Student: The target is an alpha-carbonic anhydrase domain-containing protein from Ligilactobacillus agilis.

Target sequence: MSKLDYQLQDQWPRLSNLESPINIATPTCQFKSVADQPLTVNLTSGLVKKKDRTNGPQFLLTGTIQLGKKTYFLQKMHFHDGSEHYLNQQPAKCELHFVCQDSKKHTLVLALLANISEEAPKRNWDSLYKGQATTSAFCNFFEKQLAYYQYQGSLTTPPLLPDVTWVVLAQPTTINPSDYQIIHQDYPDNHRQLQDLKQRTITYYTY

Starting minibinder: QELTEDERDEREYQRIMRKAFKAGRRLRAAERRYKKAKGKSKAAAKRAYEKARRALKAIVEEARTEYPELFL

A model of the two together, with the target as the first chain:
Amino acid sequence: MSKLDYQLQDQWPRLSNLESPINIATPTCQFKSVADQPLTVNLTSGLVKKKDRTNGPQFLLTGTIQLGKKTYFLQKMHFHDGSEHYLNQQPAKCELHFVCQDSKKHTLVLALLANISEEAPKRNWDSLYKGQATTSAFCNFFEKQLAYYQYQGSLTTPPLLPDVTWVVLAQPTTINPSDYQIIHQDYPDNHRQLQDLKQRTITYYTY
Amino acid sequence: QELTEDERDEREYQRIMRKAFKAGRRLRAAERRYKKAKGKSKAAAKRAYEKARRALKAIVEEARTEYPELFL
């Protein structure tokens, strides 16, 4: 099965003018208190099933994301080697996407940017890619009160579906080099280039 | 003989992806013609562009409605 070729991404058909990923410039955001719309993530413990797709491996997860009073149901997560979003013109080494839907099939993607640190705990993502991991592979990413950016965009792989609520955690995390190596070896550089923000407002929910 | 669930899902994903790529190319071509059109031909070019847009949108709605787990 041939994987999607990111070197040909400029040929991917576009469905919307309001696409992702974007650069998030914090000074230009609308500021709101995280207390006005708290973000809570609850992963359901269990085995993580791997499904291979042309847009890379998808790791099936269950759980909930509360965004204020709205409930989204976690469907899966996947990785991008090289971050897709930039924060203040700075990329990260990779980006994790936790993909959710509400009861009306509206899509939310929770994005977590990650950089490499030798001090980061080893998560044994080799086992994740072998279909042998549990949700513990993602432990502690969501243990703290979460500040985040919210904007409307698209999926970042074809068919680039529109009307996606993006929630990008404001603080990048760190991952161990051994875990990053697994992402990079499997599907290197599978990130879409930045798209024009256009007239969209980004809201920064912070303390 | 019988496809696994994963093989059936992948075939449907690829089928819809091919339809979306084809419709996307047609939409881009219609958009270019609309942007270049002048005078009386601009109204016809606009209608062709909107028809191409609706065709691609229908494929996207099929993906979201019929195969939500595949197109997240």

Tutor: All structures and outcomes here are computed rather than measured, so real binding may differ.

Student: Does P to D at position 68 of the binder leave binding unchanged?

Tutor: Yes, predicted binding is about the same. In the binder's loop, P68 grazes target Q101, whereas D68 forms a salt bridge with target K105. Perhaps competing water makes that pairing worth little. The starting design remains the current lead.

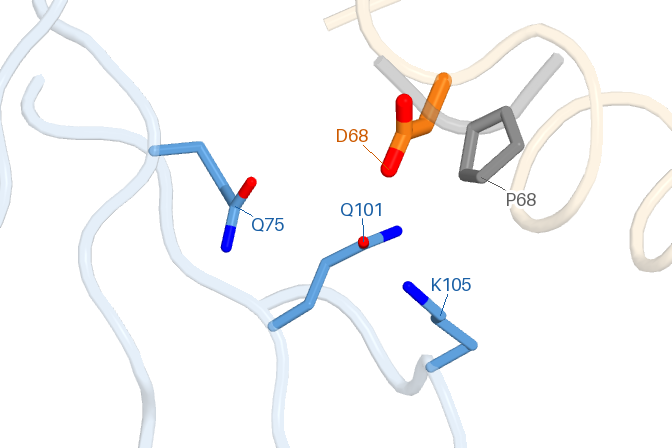
P to D at position 68, with the old side chain gray, the new one orange, and target Q75, Q101 and K105 blue. The close-ups each come from a single predicted structure, whose polar contacts are dashed; the text follows the consensus of the predictions, so the two can differ.

Student: Would you expect Y to E at position 13 to help the binder engage the target?

Tutor: Yes, it should help greatly. On helix 1, Y13 only brushes target P158, while E13 rests against target T54 and hydrogen-bonds to it, suggesting a better polar match. The binder shifts, bringing its R28 onto target Q11 and its L56 onto target P13. This becomes the current lead.

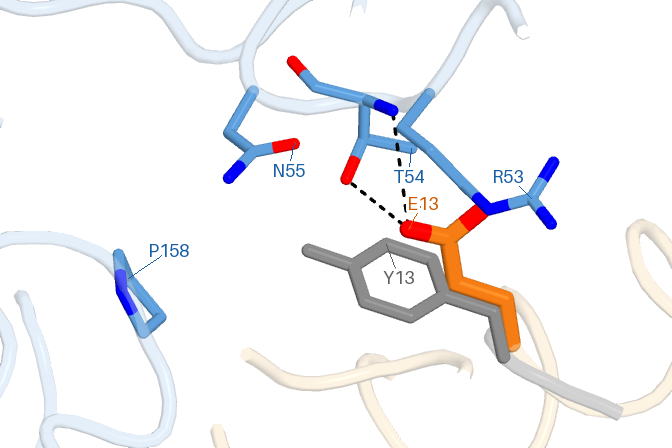
Y to E at position 13, with target R53, T54, N55 and P158.

Student: How would you classify R to H at position 28, R to L at 64 and L to P at 70: affinity-enhancing, affinity-reducing or neutral?

Tutor: Strongly affinity-reducing, by prediction. The shorter H28 loses arginine's hydrogen bond to the target's Q11 backbone. Position 64 moves from target P162 to L161, and 70 stays against target R53. The lost bond may matter, but this round cannot separate the substitutions.

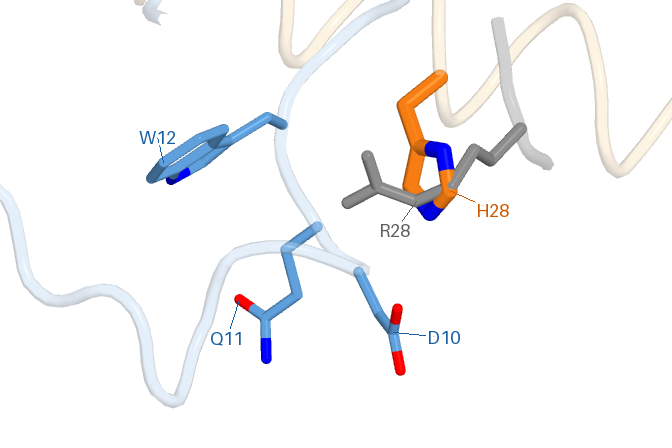
R to H at position 28, with target D10, Q11 and W12.

Student: Does L to I at position 70 leave binding unchanged?

Tutor: No, predicted binding drops sharply. Loop residue L70 lies against target R53, while I70 only skims target R53 and K76. Branching nearer the backbone may spoil the fit in this design.

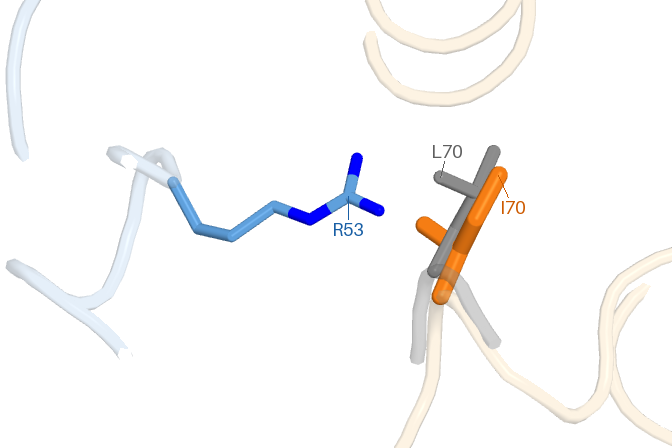
L to I at position 70, with target R53.

Student: Would you expect F to H at position 21 with L to V at 72 to help?

Tutor: No, it should hinder engagement. On helix 1, F21 spans target W12, P13 and P158; the smaller, more polar histidine keeps only P13. V72 retains leucine's backbone hydrogen bond to target K76 and contact with V99 and Q101. The binder also shifts, and its R28 leaves target Q11. Either substitution could be responsible.

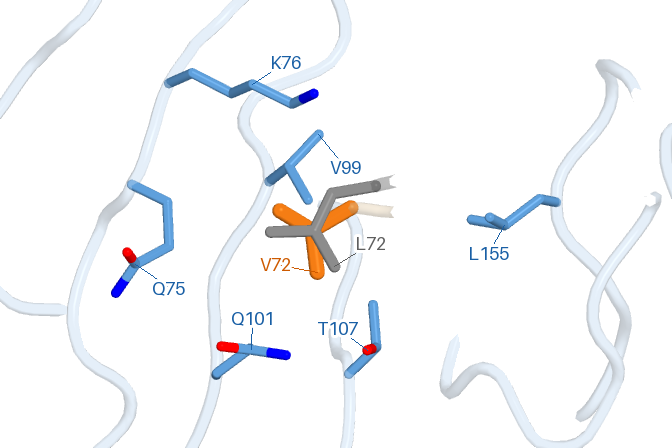
L to V at position 72, with target residues including K76, V99 and Q101.

Student: How would you classify V to Y at position 60 with L to F at 72?

Tutor: Affinity-enhancing in the model, so both enter the current lead. On helix 2, Y60 keeps valine's contacts with target L15 and L161, reaches P159 and P162, and hydrogen-bonds to the P13 and P159 backbones. F72 trades target Q75, V99 and Q101 for T107, L155 and L161. The new bonds plausibly help, though neither substitution is tested alone.

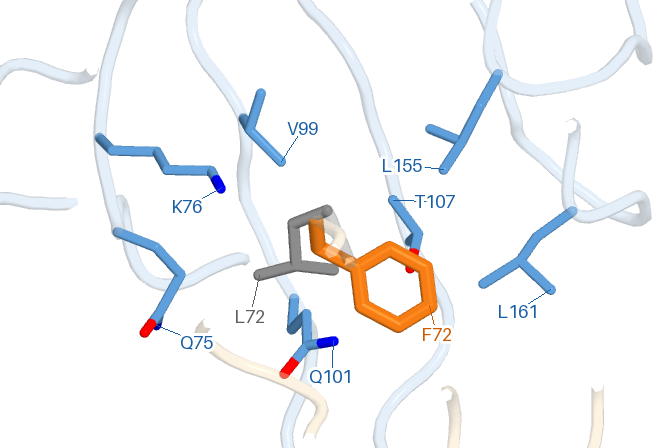
L to F at position 72, with target residues including V99, T107, L155 and L161.

Student: Do K to L at position 57, A to L at 63 and F to V at 71 leave binding unchanged?

Tutor: No, computed binding goes down. Position 57 still meets target L15, L63 newly reaches target P159, and V71 touches target L161 as well as P159. Binder F72, however, loses that L161 contact. The extra hydrophobic contacts may displace existing ones, but the cause is unclear.

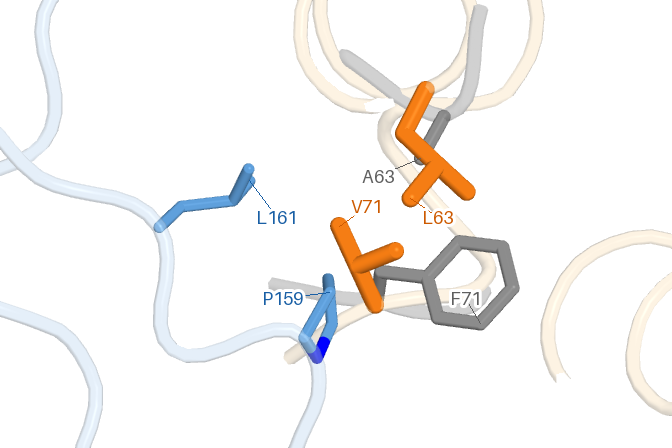
F to V at position 71 and A to L at 63, with target P159 and L161.

Student: Would you expect E to D at position 13 to help?

Tutor: No, it should hinder engagement severely. D13 keeps the hydrogen bonds to target T54 and forms a salt bridge with target R53. But binder D9 loses its bridge to that arginine, and binder F72 leaves target T107 and L155. Reaching T54 with a shorter side chain may pull the interface out of alignment.

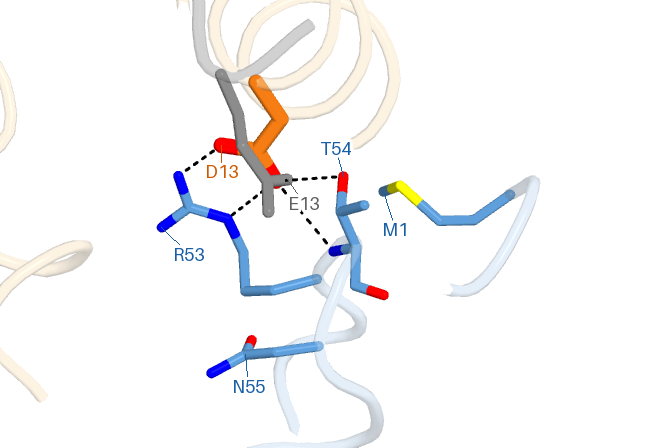
E to D at position 13, with target M1, R53, T54 and N55.

Student: How would you classify L to V at position 56?

Tutor: Affinity-reducing, as modelled. This helix 2 position switches from target P13 to L15. Binder F21 loses target W12, and the binder's R53 loses its hydrogen bond to the target's L15 backbone. Leucine's longer reach probably helps seat these neighbours.

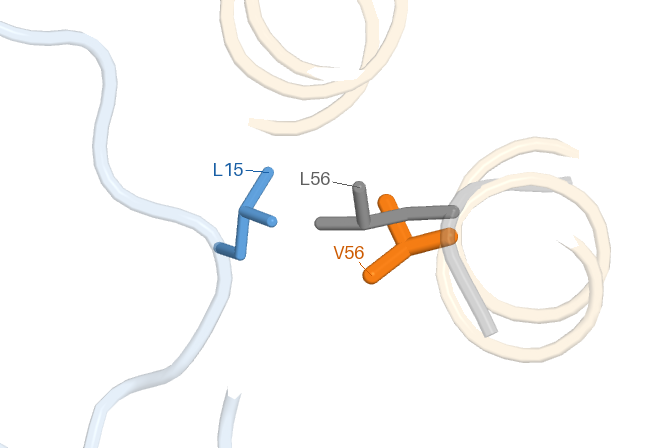
L to V at position 56, with target L15 and the old binder overlaid on the new pose.

Student: Do R to K at position 26 and R to A at 64 leave binding unchanged?

Tutor: Yes, essentially unchanged in the prediction. Neither residue at 26 has a lasting target contact. A64 gives up arginine's hydrogen bond to the target's P162 backbone and just grazes L161, so that bond seems dispensable. Neither substitution is kept.

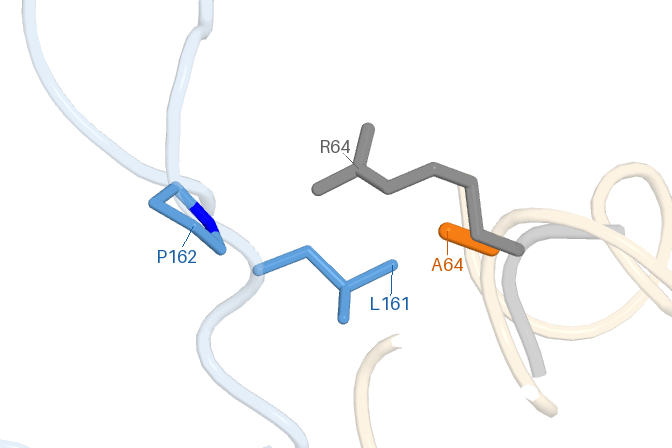
R to A at position 64, with target L161 and P162.

Student: Would you expect F to L at position 21, R to V at 53 and E to D at 69 to help the binder?

Tutor: No, they should hinder it greatly. L21 keeps target P13 but loses W12 and P158. V53 loses the hydrogen bond to target L15 and most of its packing there. Position 69 remains marginal. Lost reach at 21, 53 or both is a likely explanation.

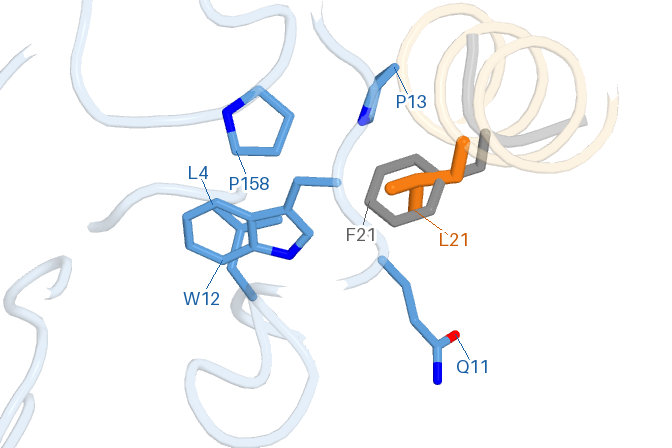
F to L at position 21, with target residues including W12, P13 and P158.

Student: How would you classify K to T at position 57?

Tutor: Neutral, by prediction. K57 leans on target L15 from helix 2, while the shorter threonine scarcely reaches it, suggesting that this contact contributes little. The current lead keeps lysine.

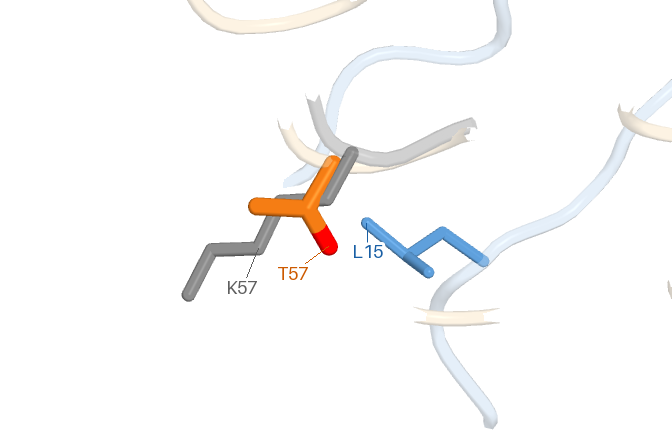
K to T at position 57, with target L15.

Student: Do E to Y at position 13, G to V at 24 and A to M at 63 leave binding unchanged?

Tutor: No, expected binding falls steeply. Y13 abandons target T54 for a hydrogen bond to the P158 backbone. V24 gains target L15 and M63 gains target P159 and L161, but the binder moves and its F21 loses target W12 and P158. Both the lost anchor and the added bulk may contribute.

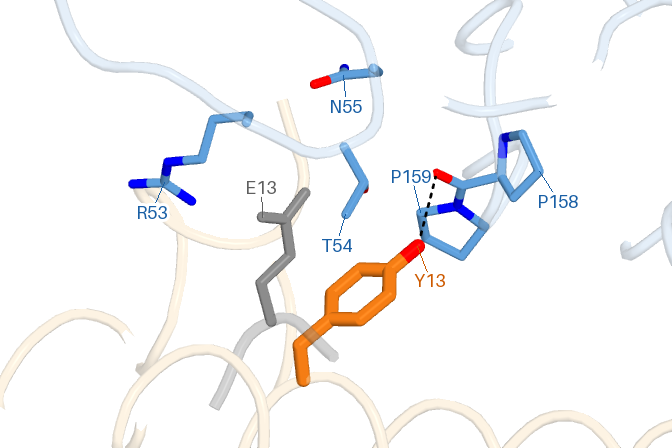
E to Y at position 13, with target residues including T54 and P158.

Student: Would you expect Y to Q at position 60, L to I at 70 and F to L at 72 to help?

Tutor: Yes, they should help greatly, and all three enter the current lead. Q60 still lies against target L15 and L161, but bonds to the backbone at P159 and L160 instead of P13 and P159. Flexible glutamine may suit that loop better. L72 regains target V99 and Q101, while position 70 makes only glancing contact before and after. Isoleucine alone is unfavorable in an earlier design, so being kept does not show that it helps.

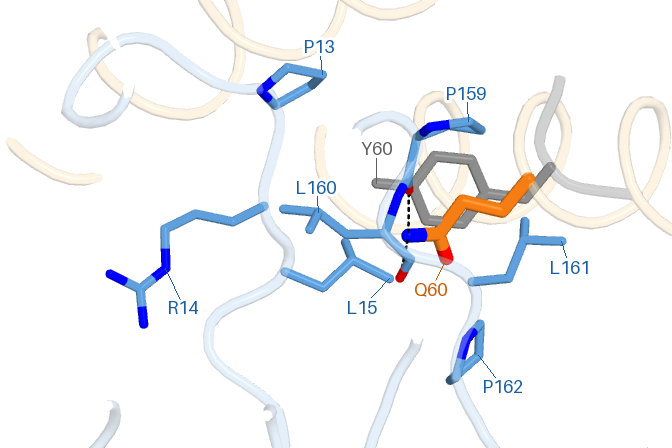
Y to Q at position 60, with target residues including P13, L15, P159, L160 and L161.

Student: How would you classify E to D at position 13, Q to W at 60 and A to D at 63?

Tutor: Strongly affinity-reducing in the model. W60 sits against target P158 and P159 without glutamine's hydrogen bonds. D13 keeps target T54 and again pairs with target R53, while D63 loses alanine's faint contacts. The pose shifts, possibly because of tryptophan's bulk, though D13 alone is already very unfavorable in an earlier round.

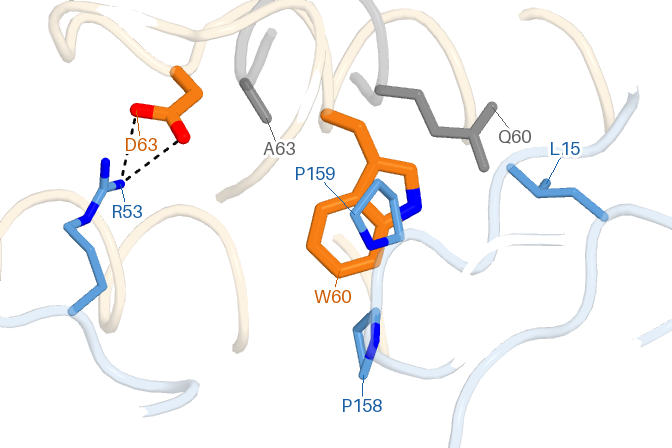
Q to W at position 60 and A to D at 63, with target L15, R53, P158 and P159 and the old binder overlaid on the new pose.

Student: Which design comes out best overall?

Tutor: The one carrying E13, Q60 and I70, with L72 restored. It is predicted to bind far better than the start, and its interface is modelled with confidence.

Final sequence: QELTEDERDEREEQRIMRKAFKAGRRLRAAERRYKKAKGKSKAAAKRAYEKARRALKAIQEEARTEYPEIFL

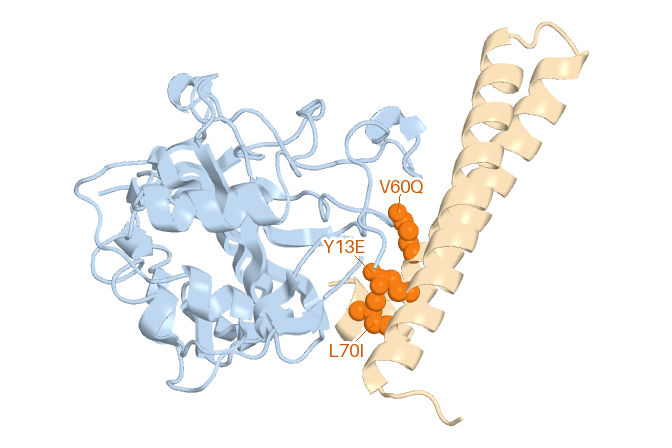
The final complex, with the target pale blue, the binder pale orange and side chains that differ from the start as orange spheres.

Student: What does this target want from a binder?

Tutor: The predictions favor glutamate at 13, hydrogen-bonding to target T54, and leucine at 56, reaching target P13. Single substitutions support both.

Combined substitutions point to phenylalanine at 21 across target W12, P13 and P158, and glutamine at 60 bonding to the target's P159 and L160 backbone. They also suggest keeping arginines at 28 and 53 for the target's Q11 and L15 backbones, and a hydrophobic residue such as leucine at 72 near target V99.

The predictions disfavor shortening 13 or 56 and, less certainly, shrinking 21 or placing tryptophan at 60. Extra salt bridges or hydrophobic contacts seem to offer little when they disturb these anchors.